The target is the probable Fe(2+)-trafficking protein of Francisella tularensis subsp. holarctica.

Target sequence: MTKVFCKKYHQELDAIPFQPLPGELGKKIHNEISNKAWQAWLAHQTILINEYRLNLIEPKAKEFLKEEMYKFLFEGKEEKPEQFSEI

Starting nanobody, numbered sequentially along the chain: QVQLVESGGGLVQAGGSLRLSCAASGATSSLYVMTWFRQAPGKEREFVAAVEVEDGSTTYLPSVKGRFTISRDNAKNTVYLQMSSLKPEDTAVYYCGGIEVLDRDFIVVRQYWGQGTQVTVSS

All structures here are computed, and whether a mutation strengthens, weakens or maintains binding is predicted rather than measured.

Note on R104->P: predicted binding stays about the same. The arginine, in the binder's CDR3, rests against target P22, while the proline finds no lasting partner. That contact appears dispensable, and the starting nanobody remains the parent sequence.

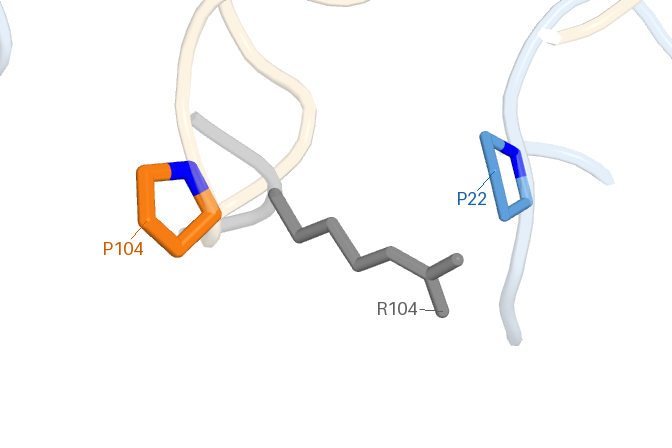
R104->P beside target P22, with the old side chain in gray, the new one in orange and the target in blue. Each close-up shows one of several predicted models, with close polar atoms joined by dashes; a bond that most other predictions lack is treated as absent in the text.

V33->A + F106->R is likely beneficial for binding, relative to the parent sequence. In CDR1, the smaller alanine still meets target F18. In CDR3, the phenylalanine lies along target K62 and E63, whereas the arginine sits against P22, and binder Q111 slips back from target L42. These contacts do not readily explain the gain, and neither mutation can be credited alone. Both enter the parent sequence.

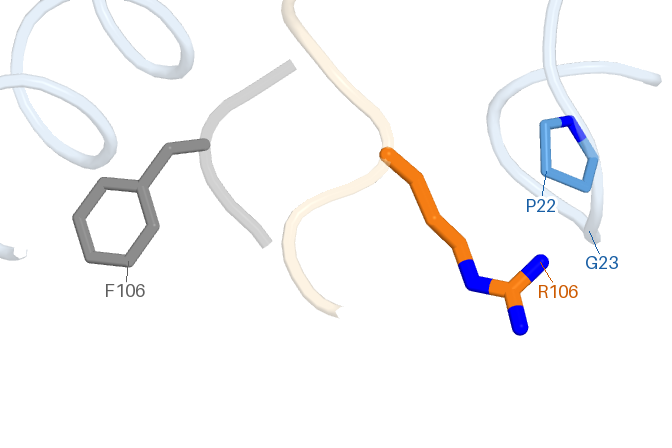
F106->R near target P22 and G23, with the old binder laid onto the new pose.

The binder bearing Y32->R + D105->Q + I107->V is predicted to engage the target far less tightly than the parent sequence does. No reliable complex emerges. In the parent, CDR1's Y32 hydrogen-bonds to the backbone of target Q19 and covers P20, L21 and P22. In CDR3, I107 touches target K66 and M69, and D105 has no stable partner. Replacing an aromatic ring with a charge over a nonpolar loop is a plausible cause, though not an isolated one.

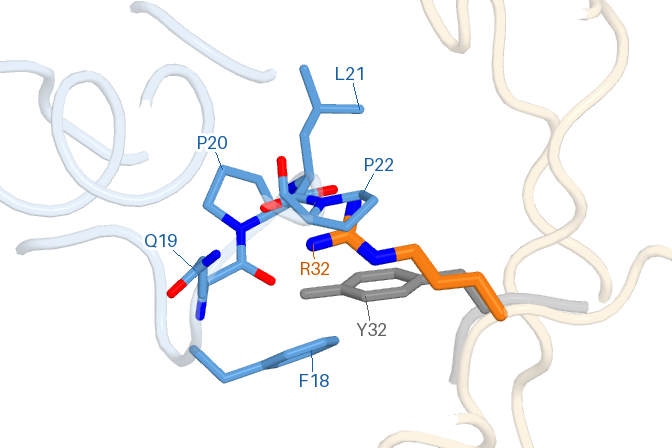
Y32->R laid onto the parent's pose, by target F18 to P22.

Note on Y32->E + D105->F + I107->V: predicted binding drops sharply. Again the binder cannot be placed with confidence. Glutamate seems as poor a substitute for the ring over target P20 to P22 as arginine, but both mutants also change position 105 and shorten I107.

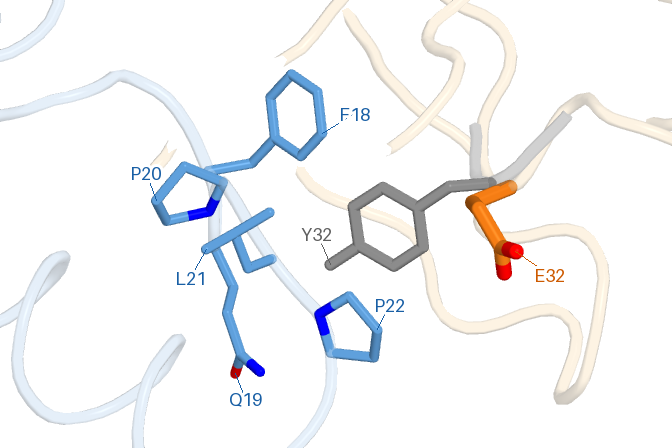
Y32->E laid onto the parent's pose, by target F18 to P22.

Y32->R + R106->H is likely detrimental to binding, relative to the parent sequence. R32 touches target F18 and hydrogen-bonds to the backbone of Q19 and P20, but gives up the tyrosine's contact with L21 and P22. H106 stays against target P22. The pose shifts: binder F47 and T59 leave target F18, and V101 leaves P22, while binder F47 and P62 reach target M1 and E44 forms a salt bridge with target K36. The new polar contacts apparently do not repay the lost nonpolar ones.

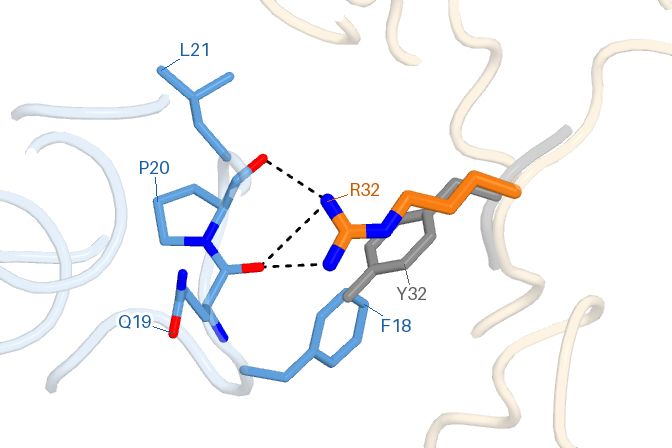
Y32->R among target F18, Q19, P20 and L21, with the old binder laid onto the new pose.

The binder bearing D105->N + I107->Y + Q111->K is expected to hold the target much more weakly than the parent sequence does. Its position is unresolved even with Y32 intact. Of these CDR3 residues, D105 has no steady partner in the parent and Q111 only grazes target L42. A tyrosine may therefore be too bulky where I107 meets target K66 and M69, though the other mutations could contribute.

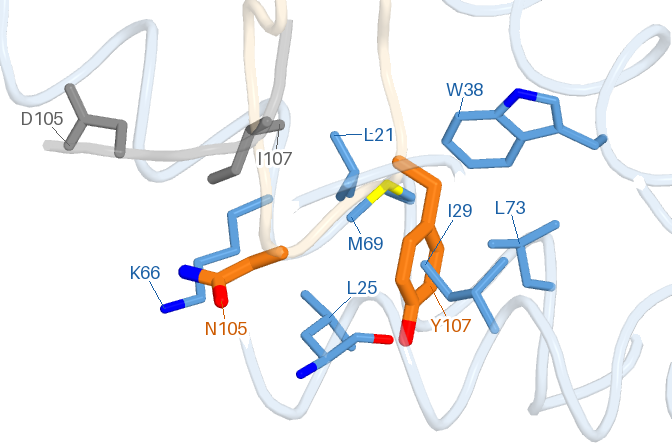
I107->Y + D105->N laid onto the parent's pose, near target L21, L25, W38, K66 and M69.

Note on Y32->R + A50->N + Q111->N: predicted binding falls steeply. No dependable pose is found. Besides losing the tyrosine and the faint contact of Q111, this mutant puts a larger, polar side chain where CDR2's A50 touches target F18. An amide probably suits that aromatic ring poorly.

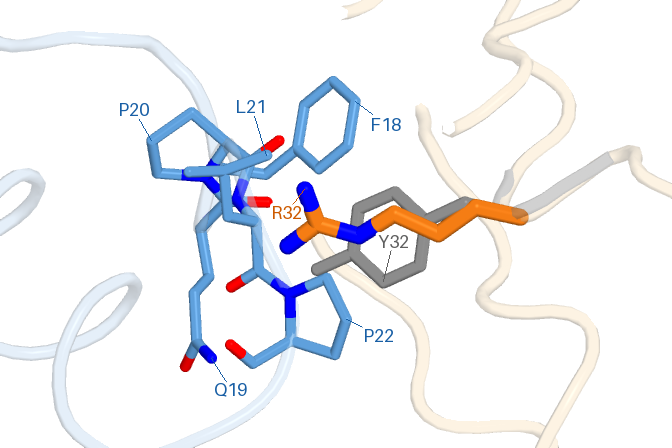
Y32->R laid onto the parent's pose, alongside target F18 to P22.

V109->P is likely favorable for binding, relative to the parent sequence. The CDR3 valine contacts target W38 and L42. Proline keeps both, adds L21 and accepts a backbone hydrogen bond from target Q45, while neighboring binder R110 settles against target L56. Its ring probably fits this hydrophobic patch while stiffening the loop in a useful shape. The mutation is carried forward.

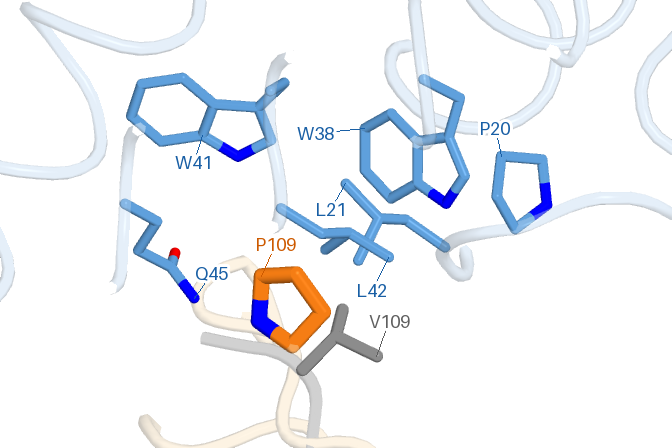
V109->P among target L21, W38, W41, L42 and Q45.

The binder bearing D103->W + P109->S is predicted to bind far less tightly than the parent sequence. Serine retains the backbone bond to target Q45 but loses L21, W38 and L42, and binder R110 leaves target L56. In CDR3, W103 keeps the aspartate's contact with target K62, reaches I57 and hydrogen-bonds to the L56 backbone, and binder D105 gains a salt bridge with target K62. These additions seem unable to make up for the vacated hydrophobic patch, although the tryptophan may carry a cost of its own.

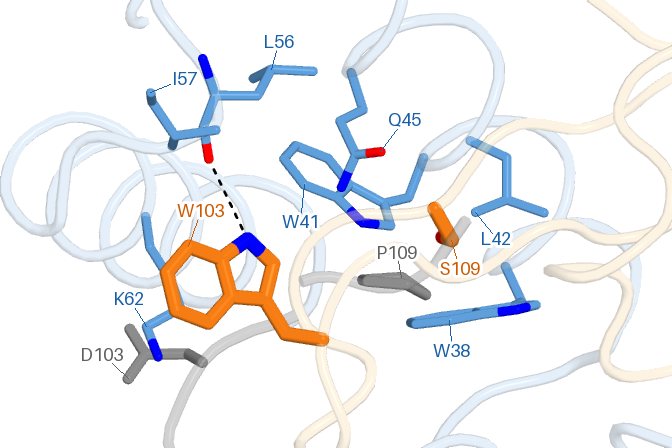
P109->S + D103->W with target W38, L42, Q45, L56, I57 and K62.

Note on Y32->G: predicted binding goes down greatly. Without the side chain that spans target Q19 to P22 and bonds to the Q19 backbone, no trustworthy complex forms. This single mutation isolates the tyrosine's importance, although glycine may also loosen CDR1.

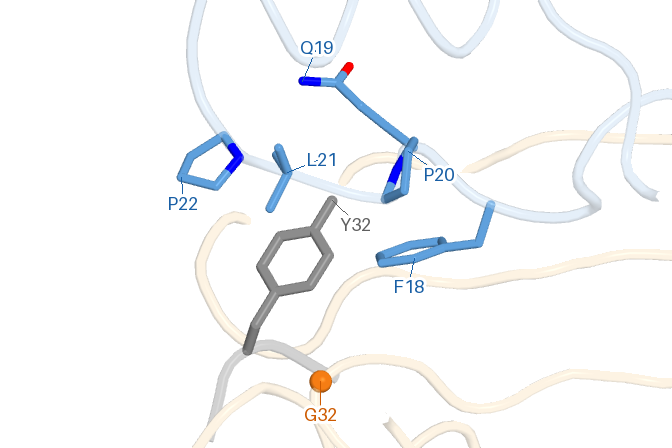
Y32->G laid onto the parent's pose, facing target F18 to P22.

Y32->V is likely very harmful to binding, relative to the parent sequence. The binder again has no convincing placement. Hydrophobicity alone appears insufficient, since valine lacks the reach, flat face and hydroxyl that tyrosine offers the target's Q19 to P22 loop.

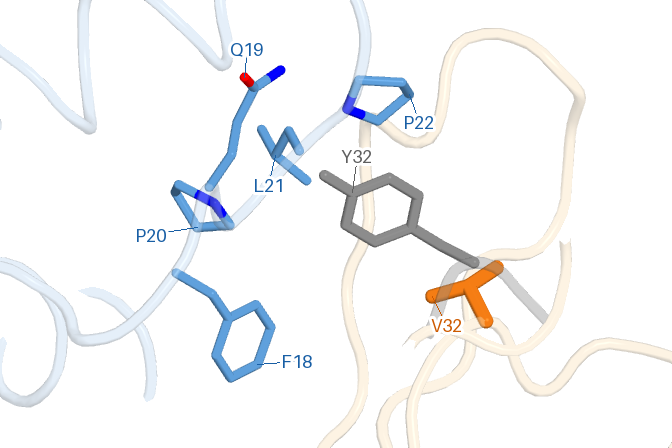
Y32->V laid onto the parent's pose, facing target F18 to P22.

The binder bearing T35->S + E52->D + R106->F is modelled as engaging the target much less tightly than the parent sequence does. S35 in CDR1 still touches target F18, but D52 in CDR2 loses the glutamate's slight contact with F18 and Q19. F106 leaves target P22 and merely brushes L21, while binder V108 and R110 lose target K62 and L56, respectively. Reverting position 106 may unsettle CDR3, but the two shortened side chains could share the blame.

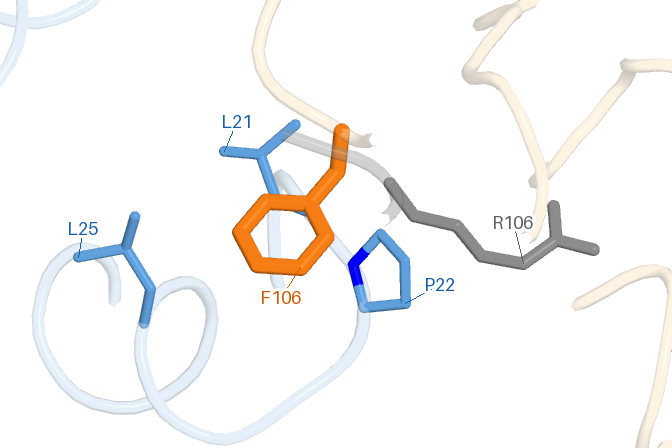
R106->F near target L21, P22 and L25.

Note on A33->F + T59->W: predicted binding declines severely. The model gives no credible arrangement. Both A33 and CDR2's T59 border target F18 in the parent, so two large aromatics probably crowd the space that its ring occupies.

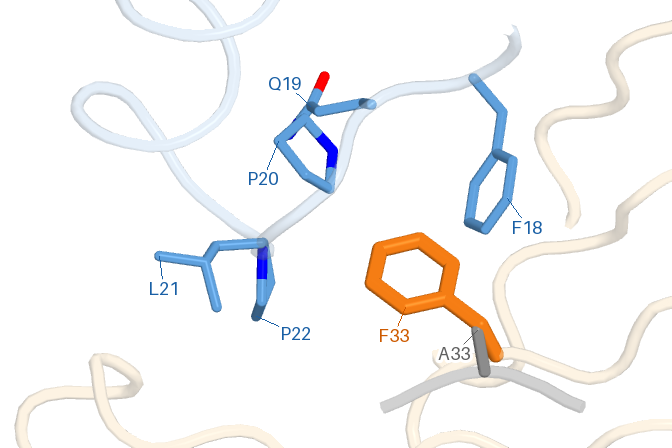
A33->F beside target F18 to P22.

V101->F + D103->Y + V108->I is likely strongly detrimental to binding, relative to the parent sequence. All three enlarge CDR3 side chains. F101 keeps target L21 but loses P22, and I108 keeps L65 but loses K62. Y103 stays on target K62 and adds contact with L56, including a hydrogen bond to its backbone. Meanwhile binder Y32 shifts from target Q19, P20 and L21 toward F18, suggesting that the extra bulk displaces this anchor.

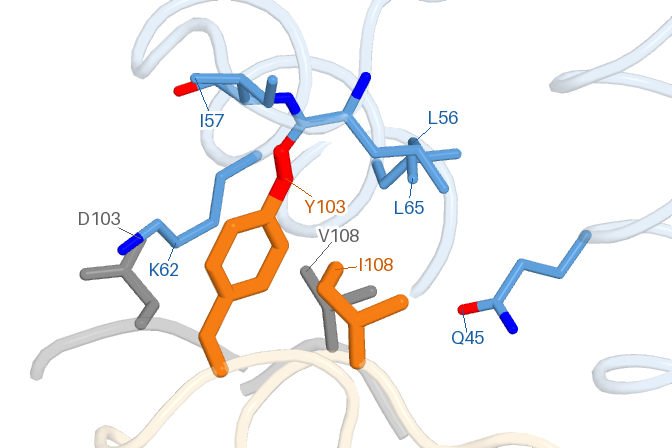
V108->I + D103->Y near target Q45, L56, I57, K62 and L65.

The binder bearing I99->V + I107->V + R110->L is predicted to engage the target more tightly than the parent sequence does. Within CDR3, V99 only skims target F18 and P20, where isoleucine sat firmly against F18. Position 107 trades target K66 for L21, and L110 keeps the arginine's contact with target L56. Better matching of nonpolar surfaces at 107 and 110 may explain the gain, but no mutation is tested alone. I107->V, present in two earlier losing mutants, is evidently tolerated in this setting. All three join the parent sequence.

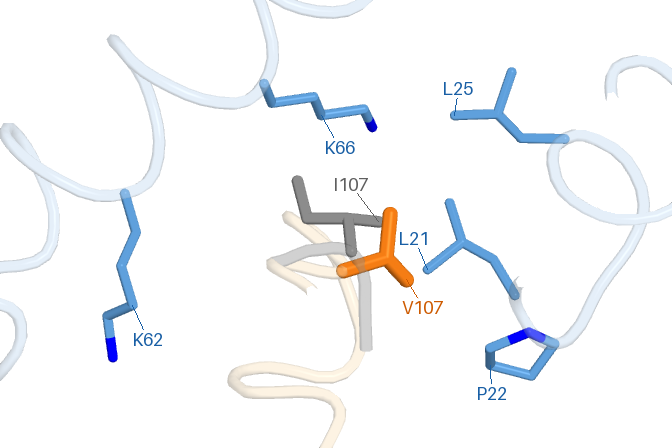
I107->V among target L21, P22, L25, K62 and K66.

Note on R104->A: predicted binding goes down. Neither side chain has a persistent target contact, so the effect is probably indirect, through the shape of CDR3. Binder D105 loses its backbone hydrogen bond to target K66, R106 moves from target P59 and K62 to P22, and V107 picks up target K66. The parent sequence keeps R104.

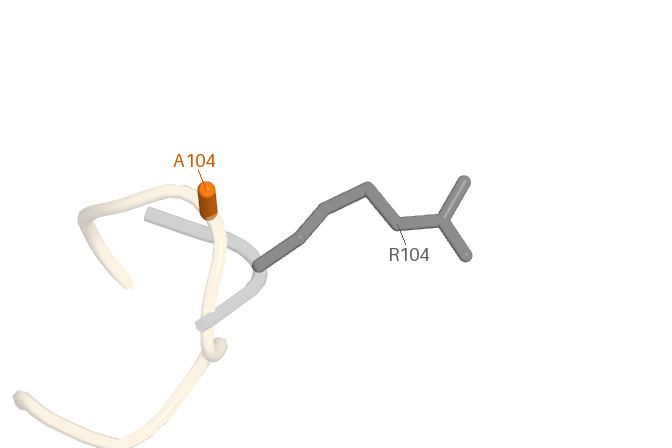
R104->A, with no target residue close enough to be drawn.

The best design overall carries V33->A + I99->V + F106->R + I107->V + V109->P + R110->L. It is predicted to bind far better than the starting nanobody, with a confidently modelled interface.

Final sequence: QVQLVESGGGLVQAGGSLRLSCAASGATSSLYAMTWFRQAPGKEREFVAAVEVEDGSTTYLPSVKGRFTISRDNAKNTVYLQMSSLKPEDTAVYYCGGVEVLDRDRVVPLQYWGQGTQVTVSS

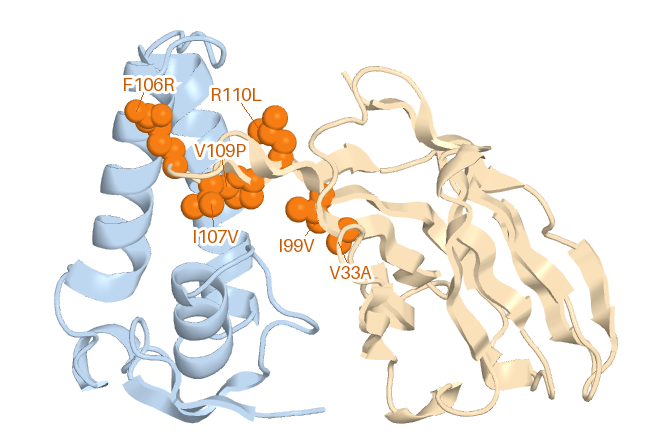
The final complex, with the target in pale blue, the binder in pale orange and the side chains that differ from the start as orange spheres.

The predictions favor a binder that grips the target's F18 to P22 loop and lays CDR3 against the nearby helices. Binder Y32 is the best-supported anchor, providing an aromatic face over target P20 to P22 and a hydrogen bond to the Q19 backbone. Target F18 appears to prefer a lining of compact side chains, namely binder A33, T35, A50 and T59, alongside framework F47.

In CDR3, modest nonpolar residues are favored: V101 and V107 at target L21, V108 at L65, L110 at L56, and especially P109 against L21, W38 and L42. Complementary charges complete the final model, with binder D103 pairing with target K62 and binder R106 with target E63. R104 is worth keeping despite its lack of steady contact.

The predictions argue against replacing Y32 and, less conclusively because the mutations come in groups, against crowding target F18, placing bulky aromatics at binder positions 101, 103 or 107, or making position 109 small and polar. Added hydrogen bonds and salt bridges do not rescue the mutants that give up these nonpolar contacts.